Scientist: The target is the flagellar motor switch protein FliG C-terminal domain-containing protein from Nostocales.

Target sequence: MVDSELLIGLSLDELGALAESALSPKNQKALDDLLIKNSANLLSNEETETLDTILAQVDQINIIKTRARYTLNIFQNKQQIA

Starting minibinder sequence: MKIREIIKALAEFLLEKAEKSDDIEPKDRNVDRLEVVSAKDKILDILADADDDTDVDDLIKKAAKIIKDPPPYVAYKLAKFLEKLAKSMEE

Predicted complex (target, then binder):
Amino acid sequence: MVDSELLIGLSLDELGALAESALSPKNQKALDDLLIKNSANLLSNEETETLDTILAQVDQINIIKTRARYTLNIFQNKQQIA
Amino acid sequence: MKIREIIKALAEFLLEKAEKSDDIEPKDRNVDRLEVVSAKDKILDILADADDDTDVDDLIKKAAKIIKDPPPYVAYKLAKFLEKLAKSMEE
Repeated sequence: MVDSELLIGLSLDELGALAESALSPKNQKALDDLLIKNSANLLSNEETETLDTILAQVDQINIIKTRARYTLNIFQNKQQIA
Repeated sequence: MKIREIIKALAEFLLEKAEKSDDIEPKDRNVDRLEVVSAKDKILDILADADDDTDVDDLIKKAAKIIKDPPPYVAYKLAKFLEKLAKSMEE
């Protein structure tokens, strides 16, 4: 059975690494600074584009993290049942 | 129940909440991207415990309790993220 929700072909170690995916410290700092400016309505047009670009990257990372965490839950749930 | 179907149901729930508002694409003052980021983080925490035994109604109740009446623009952005997540699972 092929489940499209599962990240098939990865070991538990690789799934764990994907589940811990995060922005680089540099991009995280840039994001935090831009979010502060966004809340204060101080962003330039260029800064707004940069903020939205970084947020799109965060979305991609969160998609990967969620799929990896779900795959781990399925494997760990089967282990607990067994 | 497949998790992508649960995610789609949650996205539809959030879109229905957003459509009750006349302001789902708010002006810059009303678009606080931090609130959207925070709501996404909360939903991802709920999904972290999901498996193939998770009941849709229970998950929606957890989401409603944690994100508590999100502003319409937050609900809209969150629903669009969830649609993208579900689509990634179909490919």

Colleague: Every structure and every effect on binding here is a computer prediction, not a measurement.

Scientist: Are the binder substitutions K2M and A50S expected to enhance or reduce affinity?

Colleague: Neither, so the starting design remains the baseline. In the binder's N-terminal loop, methionine still rests against target E5 but cannot form lysine's salt bridge to target D3. Binder S50 keeps the hydrogen bond to target N73, which uses the backbone. A new salt bridge from binder D45 to target R69 may help offset the losses.

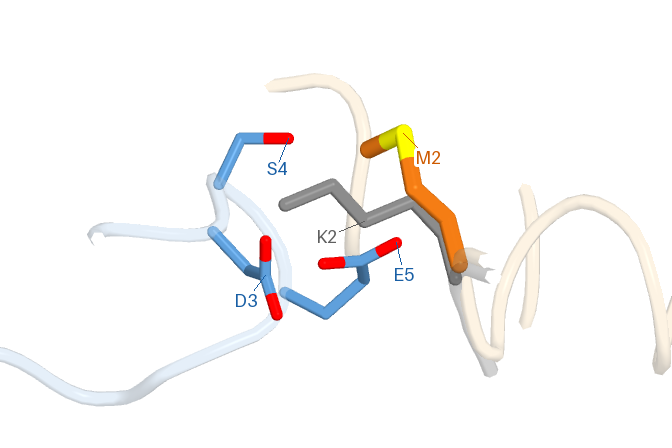
K2M near target D3, S4 and E5, with the old side chain gray, the new one orange and target residues blue. Each close-up shows one of several predicted models, with close polar atoms joined by dashes; a bond that most other predictions lack is treated as absent in the text.

Scientist: Is F81G tolerated without loss of affinity?

Colleague: No, predicted affinity falls sharply. F81, in binder helix 5, lies against target D59, N62 and I63, and with glycine no reliable binding arrangement emerges. Removing the side chain probably leaves a gap, and glycine may also loosen the helix.

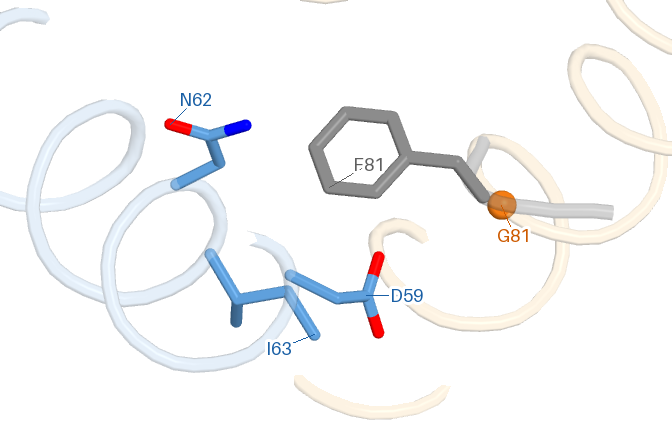
F81G with target D59, N62 and I63.

Scientist: Is the variant with I3A and D32V an improvement over the baseline?

Colleague: No, it is predicted to be a large step backward. In binder helix 1, isoleucine touches target E5 and Y70, while the shorter alanine reaches only Y70. Valine cannot replace the hydrogen bond from binder loop residue D32 to target S39. Either loss could be responsible.

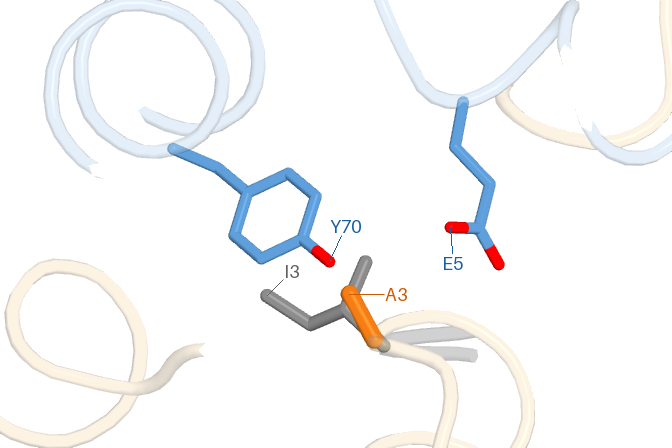
I3A with target E5 and Y70.

Scientist: Does L44F weaken or strengthen binding?

Colleague: It weakens predicted binding. In binder helix 3, leucine sits against target N62 and T66, whereas phenylalanine meets K65 and T66. Binder R33 also loses its backbone hydrogen bond to target N38. The rigid ring may fit poorly beside N62.

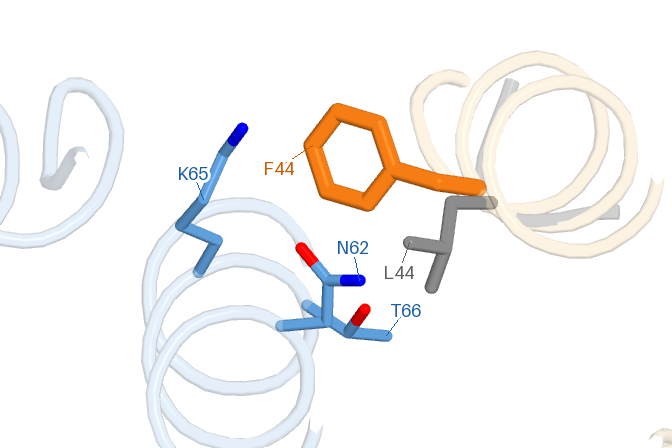
L44F with target N62, K65 and T66.

Scientist: Do K2S, R33Y and S88D together weaken binding?

Colleague: Yes, they are predicted to. In binder helix 3, tyrosine keeps contact with target L51 and L55 and adds L35, but gives up arginine's salt bridge to target D52 and backbone hydrogen bond to N38. That may outweigh the new hydrogen bond from binder S2 to target E5 and the salt bridge from binder D88 to target R67, though the effects can't be separated.

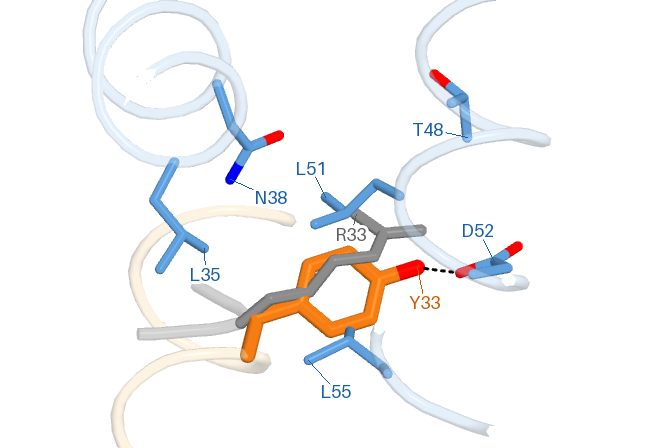
R33Y with target L35, N38, L51, D52 and L55.

Scientist: Should we expect K2S with E91S to raise or lower affinity?

Colleague: It is expected to rise, and this variant becomes the baseline. Binder S2 hydrogen-bonds to target E5 in place of lysine's salt bridge to D3. At the binder's C-terminus, E91 has no stable partner, while serine grazes target S4 and R67. Small polar residues may suit this end of the target, but neither substitution can take the credit alone.

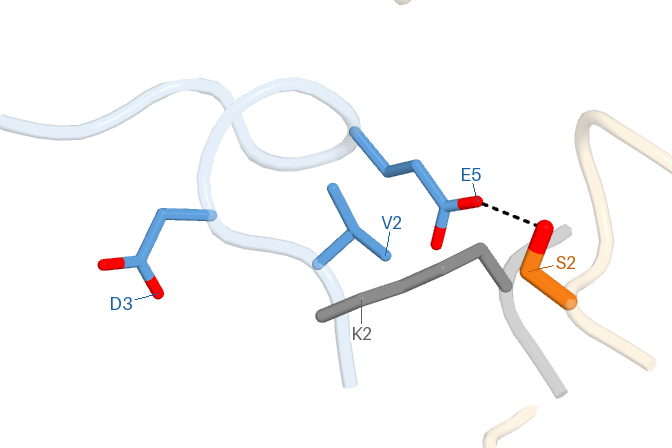
K2S with target V2, D3 and E5.

Scientist: Can the binder take S88E without losing affinity?

Colleague: No, computed affinity drops. In binder helix 5, glutamate keeps the backbone hydrogen bond to target R67 and adds contact with I63, so the contacts alone don't explain it. One possibility is the cost of placing a charge beside a hydrophobic residue with no salt bridge in return.

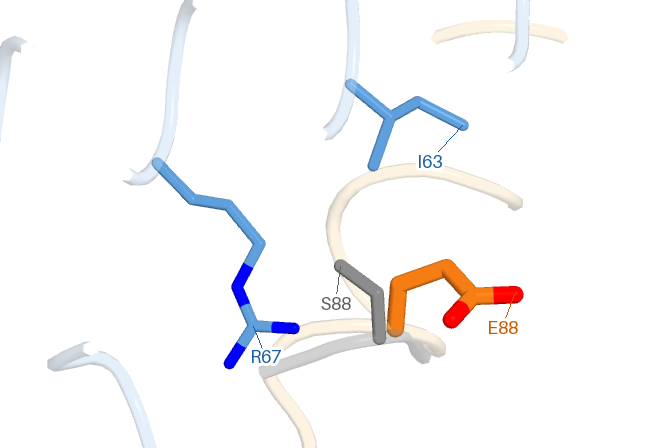
S88E with target I63 and R67.

Scientist: Does the variant with R33K, F81M and E90L improve on the baseline?

Colleague: Yes, it is a predicted improvement, and all three carry forward. Binder K33 keeps arginine's contacts with target N38, L51, D52 and L55. Binder M81 only brushes target D59 and I63, and L90 grazes target M1 where glutamate grazes S4. Elsewhere, binder D45 pairs with target R69, and binder L85 shifts from target T66 to R67. These contacts don't single out a cause.

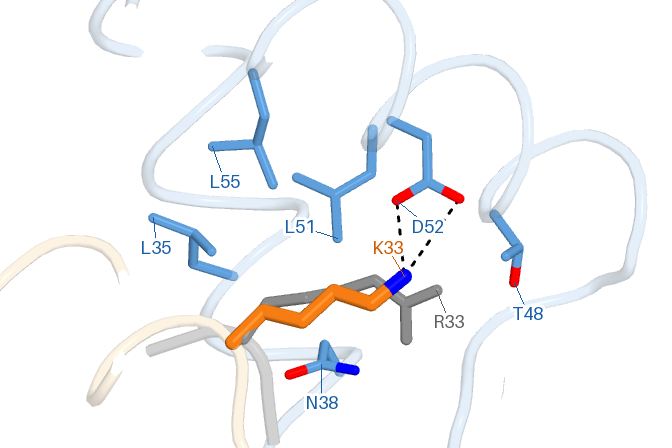
R33K with target N38, L51, D52 and L55.

Scientist: Do K33Y, L34A and M89L strengthen binding or weaken it?

Colleague: They greatly weaken predicted binding, leaving no dependable model of the complex. Tyrosine lacks the charge that pairs binder K33 with target D52, a plausible cause. But in the baseline, binder L34 also skims target L35, N38 and S39, and binder M89 rests on target E5 and R67, so those substitutions may contribute.

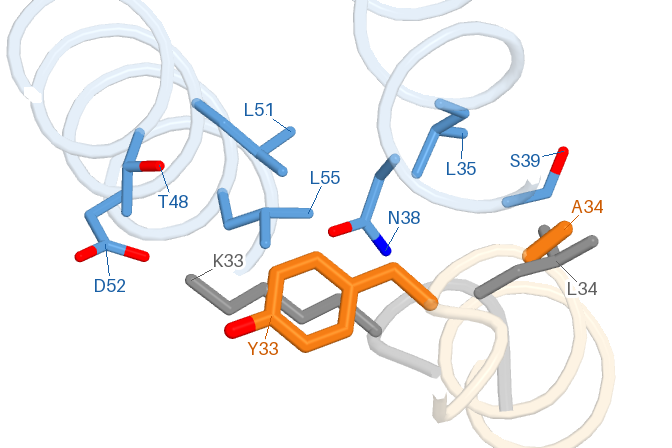
K33Y and L34A with target L35, N38, S39, L51, D52 and L55.

Scientist: Is binding weakened by L47M, D49L and S88P?

Colleague: Yes, severely, in the prediction. Leucine removes the salt bridge from binder D49 to target R69. Binder P88 loses serine's backbone hydrogen bond to target R67, and proline may distort helix 5. Binder position 47 stays marginal, moving from target Y70 to T66.

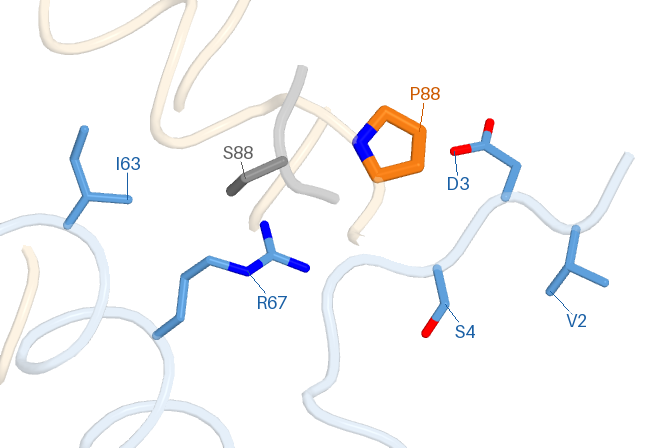
S88P with target S4, I63 and R67.

Scientist: Is L44R expected to be affinity-enhancing or affinity-reducing?

Colleague: It is expected to be enhancing, and it joins the baseline. Arginine gives up leucine's contact with target T66, but lies along N62 and K65 and hydrogen-bonds to N62. A flexible chain with a polar tip seems to suit this spot better than leucine or phenylalanine. Binder L47 now covers target T66 and binder M81 meets target D59, although the salt bridges to target R69 disappear.

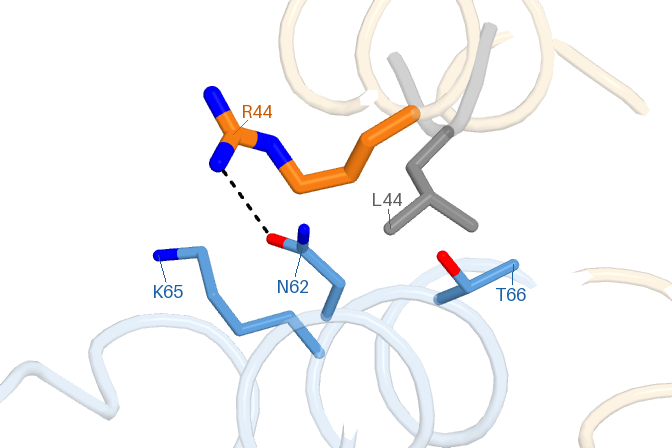
L44R with target N62, K65 and T66.

Scientist: Are K40A and K84T tolerated with affinity intact?

Colleague: No, the predicted loss is large, and the binder can't be placed with confidence. Alanine removes the charge that links K40, in binder helix 3, to target D59. Binder K84 only grazes target I63, so the salt bridge is the likelier cause, though neither substitution appears alone.

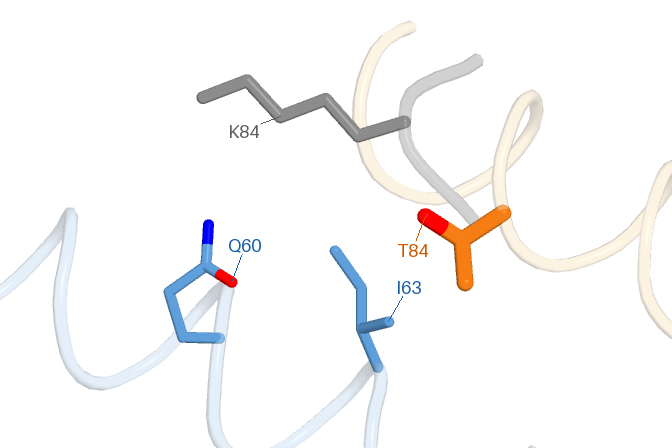
K84T with target Q60 and I63, the variant overlaid on the baseline's pose.

Scientist: Is the variant with I3L, M81F and S88E better than the baseline?

Colleague: No, it is computed to be far worse. Binder L3 gains backbone hydrogen bonds to target E5 and Y70, and F81 adds contact with target I63. However, binder S2 loses its hydrogen bond to target E5, and E88 lacks serine's backbone bond to target R67. S88E is unfavorable by itself, so it plausibly contributes.

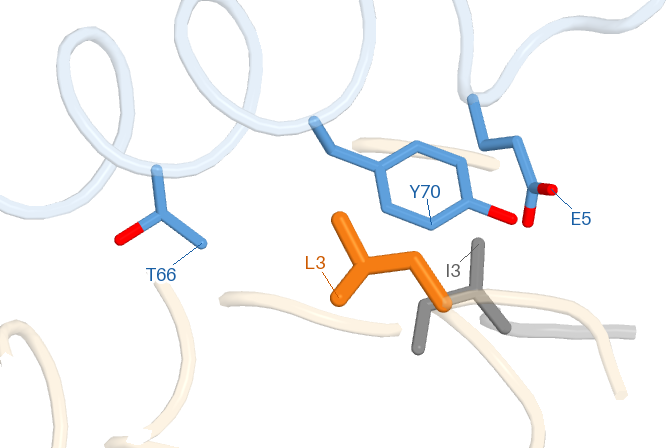
I3L with target E5, T66 and Y70.

Scientist: Do R4L, A48G and L85F weaken or strengthen binding?

Colleague: They weaken modelled binding a great deal. Binder L4 still touches target E5 but loses the backbone hydrogen bond to it. Binder F85 keeps target I63 and T66 but leaves R67, and nearby M81 comes away from target D59 and N62, suggesting crowding. Binder G48 retains its backbone bond to target N73, though glycine may destabilize helix 3.

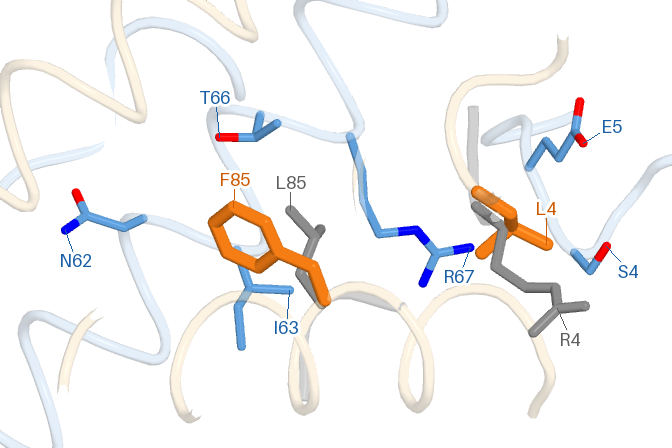
L85F and R4L with target E5, N62, I63, T66 and R67.

Scientist: Does A48Q weaken binding?

Colleague: Yes, predicted binding is much weaker, and no trustworthy complex emerges. In binder helix 3, A48 makes a backbone hydrogen bond to target N73. That close approach may leave too little room for glutamine, whereas alanine is both compact and favorable in a helix.

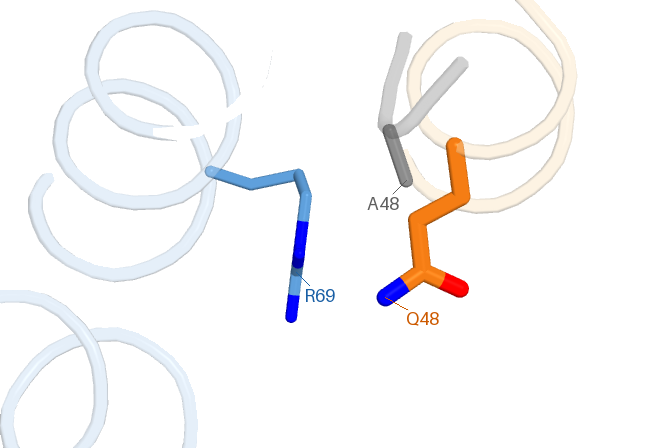
A48Q with target R69, the variant overlaid on the baseline's pose.

Scientist: Are D51V, K84E and L90N expected to enhance or reduce affinity?

Colleague: They are expected to reduce it greatly, and the binder's placement becomes uncertain. Valine's side chain cannot reproduce the hydrogen bond from binder loop residue D51 to target N77. Binder K84 and L90 only skim target I63 and S4, respectively, but reversing the charge at 84 could still matter. The blame can't be assigned to one substitution.

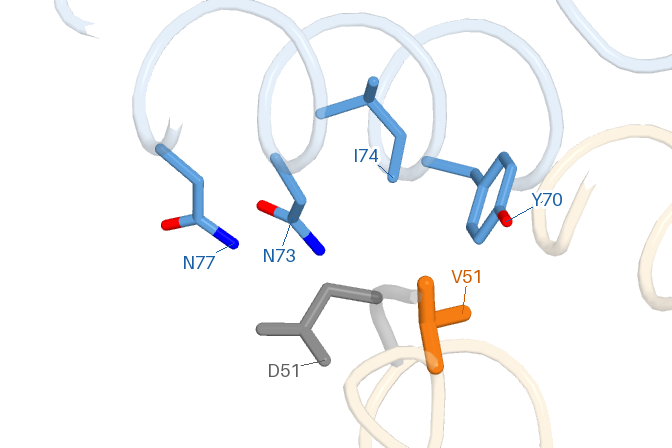
D51V with target Y70, N73, I74 and N77, the variant overlaid on the baseline's pose.

Scientist: Are K33R and K77A tolerated without loss of affinity?

Colleague: No, predicted affinity falls steeply. Binder R33 keeps the salt bridge to target D52 and contact with L51 and L55, but loses lysine's contacts with N38. Arginine does reach N38 in the starting design, so context seems to matter. Binder position 77, in helix 5, has no lasting target contact either way, and the contacts don't fully explain so large a drop.

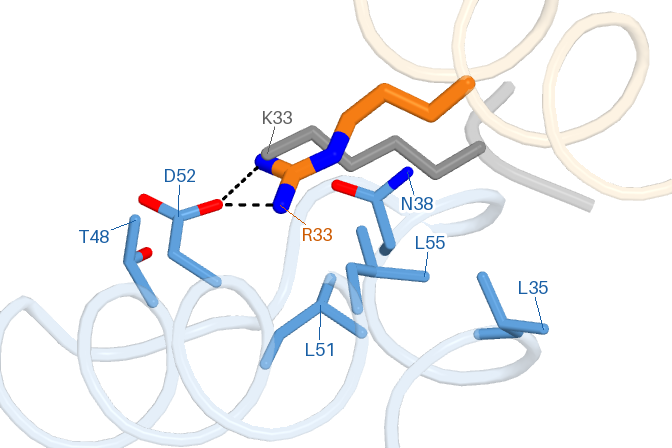
K33R with target N38, L51, D52 and L55.

Scientist: Which design is best overall?

Colleague: The one carrying K2S, R33K, L44R, F81M, E90L and E91S. It is predicted to bind far better than the starting design, with a confidently modelled interface.

Final sequence: MSIREIIKALAEFLLEKAEKSDDIEPKDRNVDKLEVVSAKDKIRDILADADDDTDVDDLIKKAAKIIKDPPPYVAYKLAKMLEKLAKSMLS

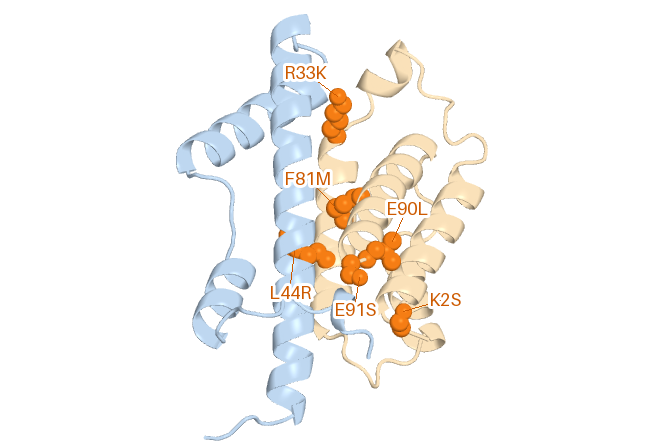
The final complex, with the target pale blue, the binder pale orange and side chains that differ from the start as orange spheres.

Scientist: What does this target want from a binder?

Colleague: The predictions favor long, positively charged side chains along binder helix 3. K33 lies across target L51 and L55 while pairing with D52, K40 pairs with target D59, and R44 hydrogen-bonds to target N62. Only L44R shows its benefit in isolation. Farther along, they favor a compact alanine at binder 48 by target N73, and probably a hydrogen-bonding aspartate at 51 for target N77.

On binder helix 5, they favor hydrophobic side chains, with methionine or phenylalanine at 81, leucine at 85 and methionine at 89, covering the target from D59 to R67 and reaching E5. Serine is preferred at binder 88, while binder S2 and I3 hold target E5 and Y70.

Single substitutions in the binder argue against glycine at 81, phenylalanine at 44, glutamine at 48 and glutamate at 88. Combined ones also caution against tyrosine at 33, proline at 88 and removing the charge at 40. An added contact does not by itself mean better predicted binding, especially when existing hydrogen bonds or salt bridges are lost along with it.